# Changes to a nanobody against a Streptomyces NUDIX domain-containing protein

The target was a NUDIX domain-containing protein from Streptomyces: MSRAVTSLLRRHRRQLRPDEPRWHPRATGSLALWQLDGDIALVLPTYNQRGWYLPGGALEQDEDPERALSRELLEETGLRRQPLRLLVIESVRADPARGKPAGENYIWQVEPPTRQEWDNIRLPPQELKDKRLVPPSDLGQFVRPALERRIRTALKAQATNTTLYLPPSH

The starting nanobody, numbered sequentially along its chain, was: QVQLVESGGGLVQAGDSLRLSCAASGRTSSKFDRGWFRQAPGKERERVASINGRTGTTDYADSVKGRFTISRDNAKRTLYLQMNTLKPEDTAVYYCAAVDRYFEEYWGQGTQVTVSS

Co-folded model of the target and the binder:
């Protein structure tokens, strides 16, 4: 990862205030914009009622966002991948009433799978029940509006060769 | 669909102990973070105790540290809160919660704990 991207991560990282709830040590996640022939890779967790998501997940305690992405992709797909470039940093607002701390989501550009690699993915059946490649035009049929915005922001960042900041919604 | 159901609440006197249980049903994972929260009338909900799903590391609010113990039984998909040396200020509705790796939250309906002098 470039020094410029590393500096951007440090500038946008937010520490918990002393009075914020501590539901999670870091309420952050790393997600992959993972594409094959322009289609976007989505996964469907066995336990998530909200539908299709990007591959990835929450950071472990003291884990770097890059390491979290690689770990989650290996766990979910069996494929070893390193993030190529940071596309989006999204700040997530604390919700004290629900005990939810502030945090960040990181969306990474990831080297595409080959078609053979994609077809041969064996999902961990206790965690994921399906995978799908979805054209960008169809995203609204599969993902909720918040995730669609994140994906479209990541696509814009990729197309413009930049890194974009998403401020907290609502 | 994940469902969480608390039990074990009730009316007790100061100094007593109670053990709360939270049974999880539906498709869950031992990797979910789990926690206990409470809300007294007119107050904000606060975290009481939590356990990291992957590491088993626990954390406690200062007000309950040393008196309350969170634990889990992954085989039974049950979370526990052992509450010792109860005080009137522990009176609240207690909720169990779980968080999956995509930060989706699951909450129980709550169980009332009332501690009288």
């Amino acid at each position: 990862m470039s020094r410029a991207v590393t500096s951007l991560l440090r500038r946008h990282r937010r520490q918990l205030r002393p009075d914020e709830p501590r539901w999670h040590p870091r309420a952050t996640g790393s997600l992959a914009l993972w594409q094959l022939d322009g289609d976007i890779a989505l996964v469907l967790p066995t336990y998530n009622q909200r539908g299709w998501y990007l591959p990835g997940g929450a950071l472990e305690q003291d884990e770097d966002p890059e390491r979290a992405l690689s770990r989650e992709l290996l766990e979910e797909t069996g494929l070893r991948r390193q993030p190529l470039r940071l596309l989006v940093i999204e700040s997530v607002r604390a919700d004290p009433a629900r005990g939810k701390p502030a945090g960040e989501n990181y969306i990474w550009q990831v080297e595409p799978p080959t078609r053979q690699e994609w077809d041969n993915i064996r999902l961990p059946p206790q965690e994921l029940k399906d995978k799908r490649l979805v054209p960008p035009s169809d995203l609204g049929q599969f993902v909720r509006p918040a995730l669609e915005r994140r994906i479209r922001t990541a696509l814009k960042a990729q197309a413009t060769n930049t890194t974009l900041y998403l401020p907290p919604s609502h | 669909q994940v469902q969480l159901v608390e039990s074990g609440g009730g009316l007790v006197q100061a100094g007593d102990s109670l053990r709360l249980s939270c049974a999880a049903s539906g498709r869950t994972s031992s990797k979910f973070d789990r926690g206990w929260f409470r809300q007294a009338p007119g107050k904000e909900r606060e975290r009481v105790a939590s356990i990291n799903g992957r590491t088993g590391t626990t954390d406690y609010a200062d007000s309950v540290k040393g008196r309350f113990t969170i634990s889990r039984d992954n085989a039974k998909r049950t979370l526990y809160l052992q509450m010792n040396t109860l005080k009137p200020e522990d009176t609240a509705v207690y909720y169990c919660a779980a968080v999956d790796r995509y930060f989706e939250e699951y909450w129980g309906q709550g169980t009332q704990v009332t501690v009288s002098s």

All structures and binding effects described here were computed rather than measured.

## 1. S29D+Y102P+E104D

Computed binding went down with S29D+Y102P+E104D, and the starting nanobody remained the working design. In CDR1, S29 had hydrogen-bonded to target E127. In CDR3, Y102 had rested against target P45 and Y53, and E104 had formed a salt bridge with target R50. The candidate could not be placed reliably, so its contacts offered no explanation.

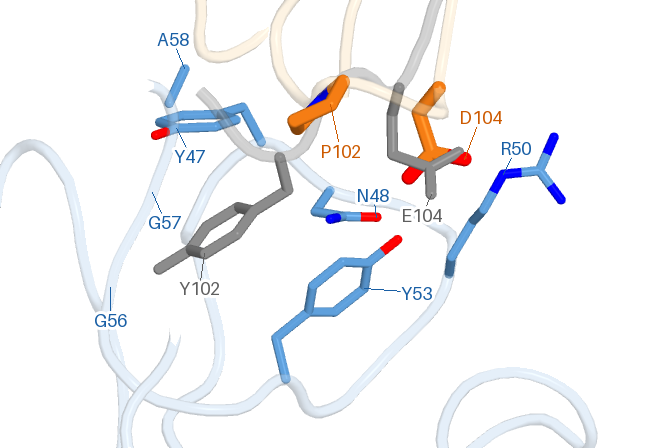
Y102P+E104D overlaid on the earlier pose near target R50 and Y53, with old side chains gray, new ones orange and target residues blue. Here and below, any dashes link polar atoms that lie close in one sampled model; some don't hold up in repeat predictions, and the text doesn't count them.

## 2. T57R+R101K

T57R+R101K was predicted to be beneficial and was carried forward. In CDR2, R57 hydrogen-bonded to target Q61, whereas threonine had made no stable contact. In CDR3, K101 kept arginine's salt bridges to the target's helical E72 and E76 and its backbone bond to A58. It lost a hydrogen bond to target Y47 but lay against G57. Either change could have supplied the gain.

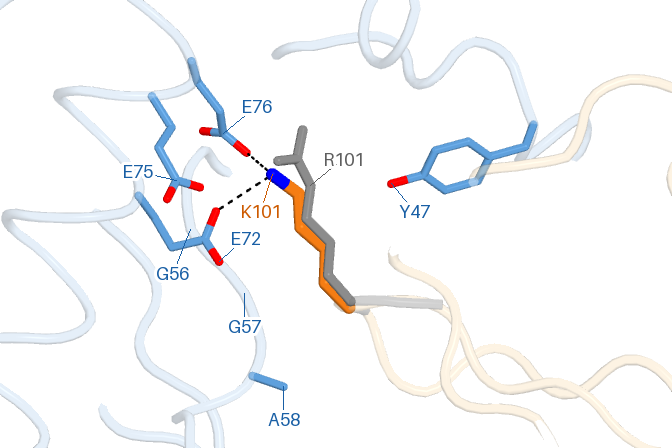
R101K beside target Y47, A58, E72 and E76.

## 3. R54L+E104D

With R54L+E104D, computed binding went down, and neither change was kept. R54 in CDR2 had paired with target E60 and E75, which leucine cannot do, and the shorter D104 may have reached target R50 less easily. Both explanations remained tentative because no dependable model of the complex emerged.

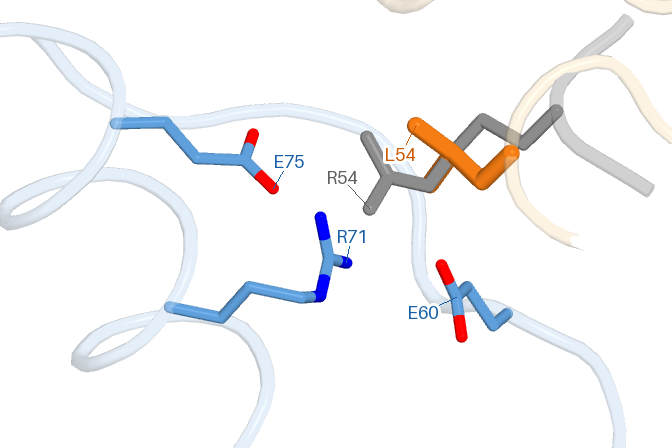
R54L near target E60, R71 and E75.

## 4. Y102W

Y102W alone sent computed binding up and entered the working design. Tryptophan preserved this CDR3 position's packing against target P45, Y47 and Y53 and extended it to V43. A hydrogen bond to the backbone of target L54 replaced tyrosine's bond to E76. The larger ring probably filled this largely hydrophobic site more completely.

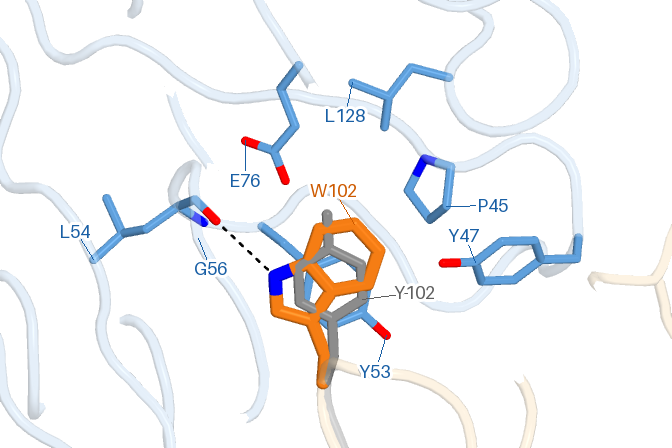
Y102W among target P45, Y47, Y53 and L54.

## 5. G35Y+D100G

The candidate G35Y+D100G was predicted to be deleterious and was dropped. Position 35 in CDR1 merely went from grazing target W23 to grazing R26. In CDR3, glycine gave up D100's packing against target Y47 and its hydrogen bond to N48. That loss, or a more flexible loop, may have outweighed gains such as a salt bridge from binder D33 to target R26.

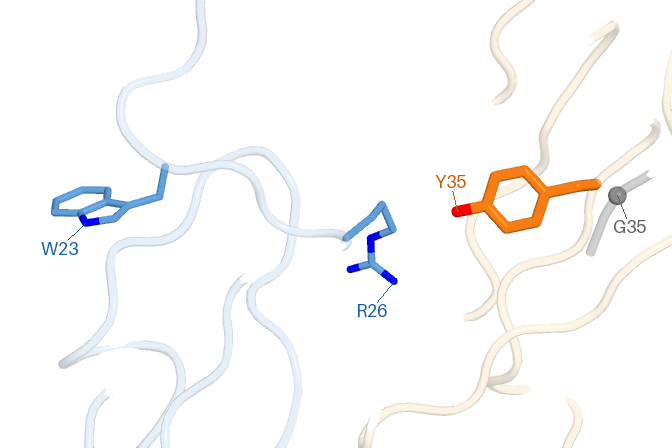
G35Y near target W23 and R26.

## 6. T55S+E105D

Computed binding went up with T55S+E105D, and both changes were retained. Neither residue at CDR2 position 55 engaged the target consistently. In CDR3, D105 kept glutamate's backbone hydrogen bond to target R50 and salt bridge to R98, and added a bridge to target K100. The shorter acid seemed to suit this basic loop, although its effect was not isolated.

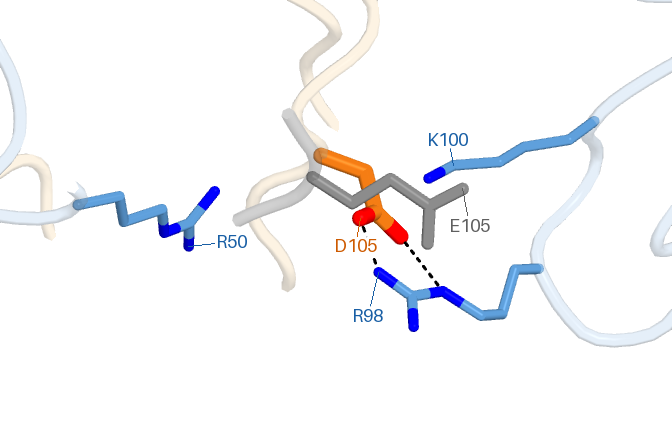
E105D beside target R50, R98 and K100.

## 7. G35M+V99Y

G35M+V99Y was predicted to be beneficial, giving a new working design. M35 reached target P25, while CDR3 position 99 exchanged valine's contact with target W23 for packing against target G99 and K100. Y99 also hydrogen-bonded to the backbone of target R98. Together, the larger side chains apparently more than compensated for contacts lost with target W23 and H24.

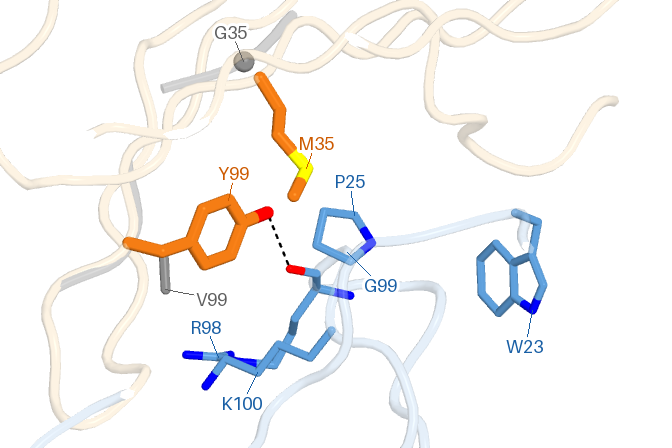
G35M+V99Y with target W23, P25, R98, G99 and K100.

## 8. F32D+M35G+Y99Q

Computed binding went down sharply for F32D+M35G+Y99Q, which was discarded. The changes removed the CDR1 ring that had lain against target Y47, the methionine on target P25 and the tyrosine along the target's R98–K100 loop. Losing so much nonpolar surface was a plausible cause, but the candidate's placement was too uncertain to reveal new contacts.

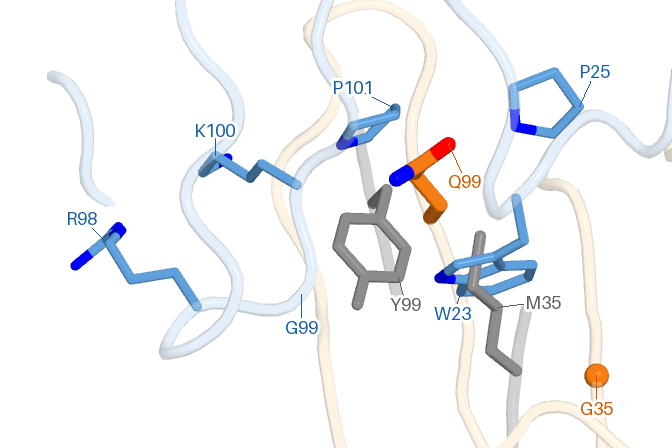
M35G+Y99Q near target P25, R98, G99 and K100.

## 9. R57T+W102Y

Restoring two starting residues through R57T+W102Y was predicted to be deleterious, so R57 and W102 stayed. Position 57 only brushed the target in either form. Y102 regained its hydrogen bond to target E76 but lost tryptophan's contacts with target V43, Y47 and the L54 backbone. Read alongside candidate 4, this suggested that the smaller ring was the main cost.

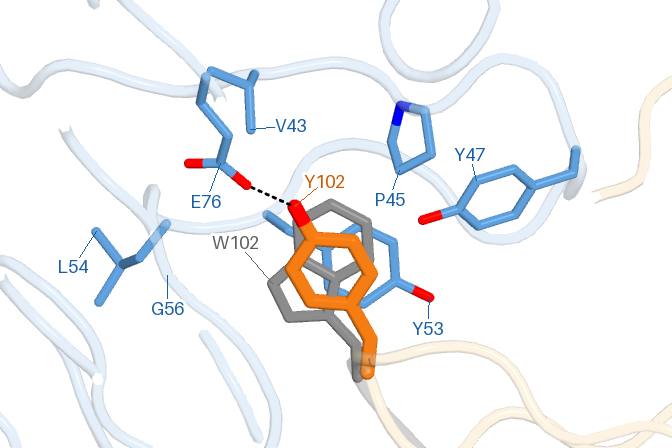
W102Y among target V43, Y47, L54 and E76.

## 10. F32N+Y99W+Y106L

F32N+Y99W+Y106L was predicted to be strongly deleterious and was not adopted. N32 lost phenylalanine's contact with target Y47, and L106 in CDR3 lost tyrosine's contacts with target N48 and R50. W99 still lay along target G99 and K100 and reached P101, but lacked the bond to the R98 backbone. Any of these losses could have contributed.

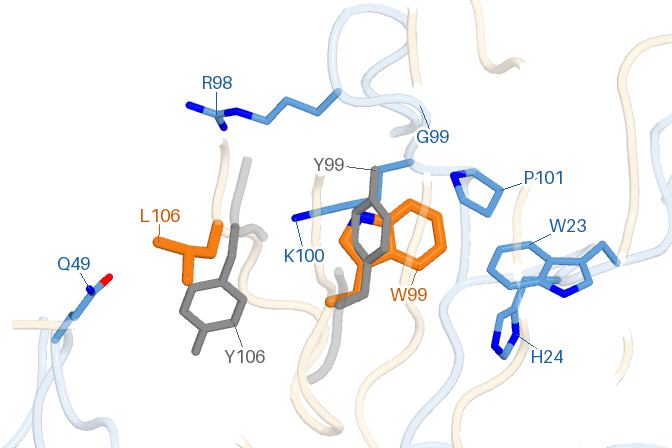
Y99W+Y106L with target Q49, R98, G99, K100 and P101.

## 11. T28I+F32W+N52R

Computed binding went up with T28I+F32W+N52R, and all three changes joined the working design. In CDR2, N52 had made no lasting contact. R52 stretched along target W23, H24 and P25, hydrogen-bonded to the W23 backbone and Q61, and formed a salt bridge with E60. In CDR1, W32 stayed against target Y47, while I28 lost a marginal contact with target Q126. Arginine's reach and charge were the likeliest source of the gain, though it was never tested alone.

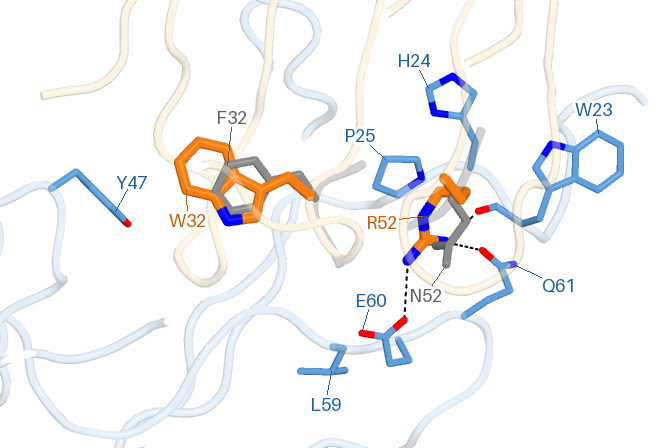
F32W+N52R with target W23, H24, P25, Y47, E60 and Q61.

## 12. T58N+Y99E

T58N+Y99E drove computed binding far down, leaving the working design unchanged. In CDR2, N58 lost only a glancing contact with target W23. E99 formed a salt bridge with target K100 but forfeited tyrosine's hydrogen bond to the R98 backbone. Binder K101 also lost its bond to target G56. A complementary charge at position 99 appeared to be a poor substitute for tyrosine.

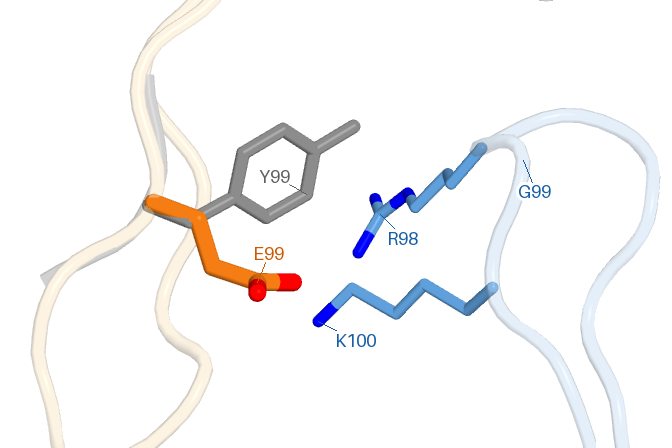
Y99E beside target R98, G99 and K100.

## 13. S50A+R54Q

The pair S50A+R54Q was predicted to be deleterious and was set aside. In CDR2, A50 lost serine's faint contact with target H24. Q54 still rested on target E60, but arginine's salt bridges to E60 and E75 disappeared, as did the bridge from binder R52 to E60. This acidic patch seemed to favor a positive charge despite the nearby target R71.

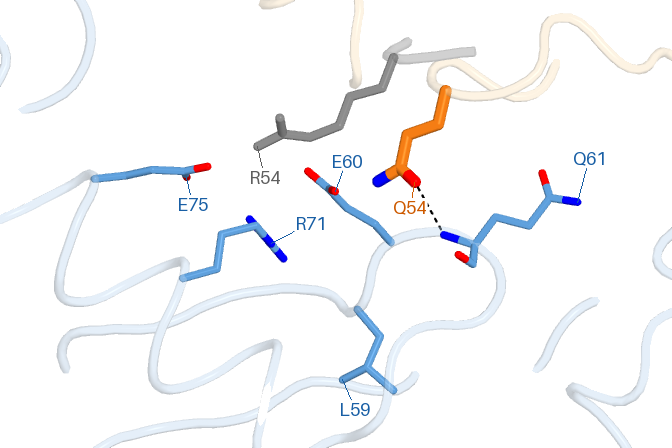
R54Q near target E60, R71 and E75.

## 14. R54Y+D105W

For R54Y+D105W, computed binding went down steeply, and the working design stood. Both rings found packing partners, Y54 on target E60 and W105 on target G99 and K100. However, R54's salt bridges to target E60 and E75 were gone, along with D105's to target R98 and K100. Aromatic bulk probably could not replace charge pairing, although the two effects were not separated.

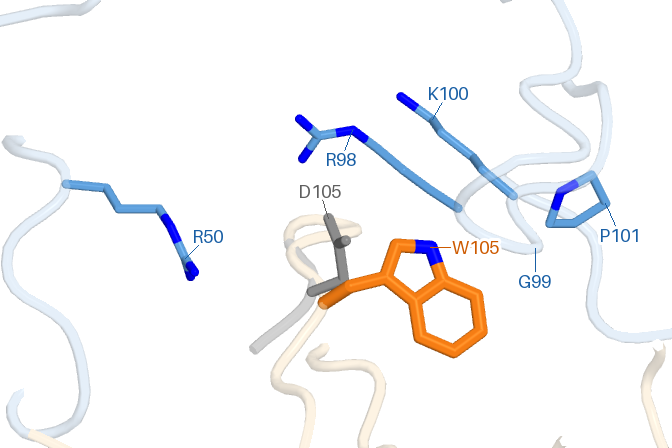
D105W beside target R50, R98, G99 and K100.

## 15. R27S+S29L

R27S+S29L was predicted to be roughly neutral and was not carried forward. In CDR1, position 27 shifted from target T46 to Y47, and L29 settled against target E127, which serine had only skimmed. Elsewhere, binder R57 gained a hydrogen bond to target Q61 while binder R52 lost its bridge to target E60. These differences may have offset one another.

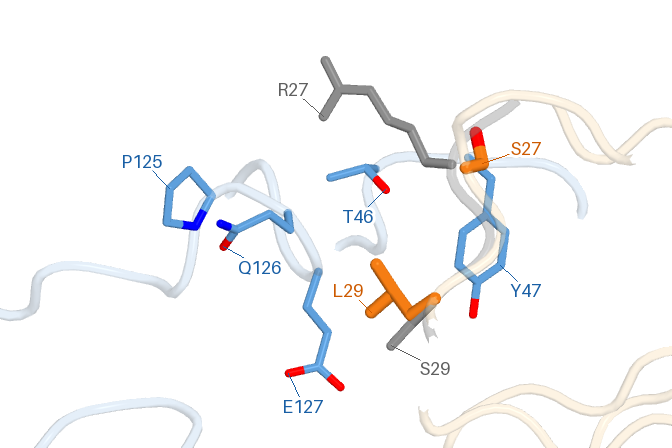
R27S+S29L near target T46, Y47 and E127.

## The final design and what the target favored

Candidate 11 was the best design overall, with computed binding far above that of the start and a confidently predicted interface. It carried T28I+F32W+G35M+N52R+T55S+T57R+V99Y+R101K+Y102W+E105D.

Its sequence was: QVQLVESGGGLVQAGDSLRLSCAASGRISSKWDRMWFRQAPGKERERVASIRGRSGRTDYADSVKGRFTISRDNAKRTLYLQMNTLKPEDTAVYYCAAYDKWFEDYWGQGTQVTVSS

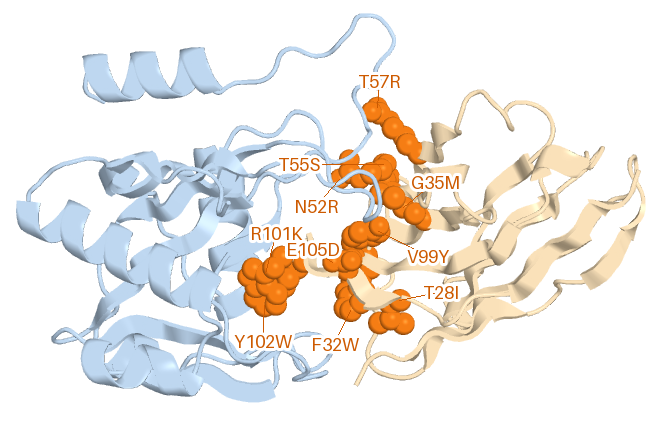
The final complex, with the target pale blue, the binder pale orange and side chains that differ from the start shown as orange spheres.

The predictions favored a CDR3 that combined aromatic packing with matched charges. The clearest preference, and the only one isolated by a single change, was tryptophan at binder position 102, against target V43, P45 and Y53. Around it, the best models had lysine at 101 facing target E72 and E76, glutamate at 104 facing target R50 and R144, and aspartate at 105 facing target R98 and K100. Tyrosine at 99 bonded to the target's R98 backbone, while binder D100 and Y106 lay against target Y47.

Outside CDR3, the predictions favored arginines at binder positions 52 and 54 for the acidic surface around target E60, an aromatic ring at 32 for target Y47 and, less certainly, methionine at 35.

They disfavored removing the charge at binder position 54 or 105, shortening E104, replacing the ring at 32 with a small polar side chain, and exchanging Y99 for glutamine, glutamate or tryptophan. Candidates with glycine at 100, proline at 102 or leucine at 106 also had lower computed binding. All of these cautions came from combined changes, so they were firmest where the pattern recurred, as at positions 32, 54 and 99.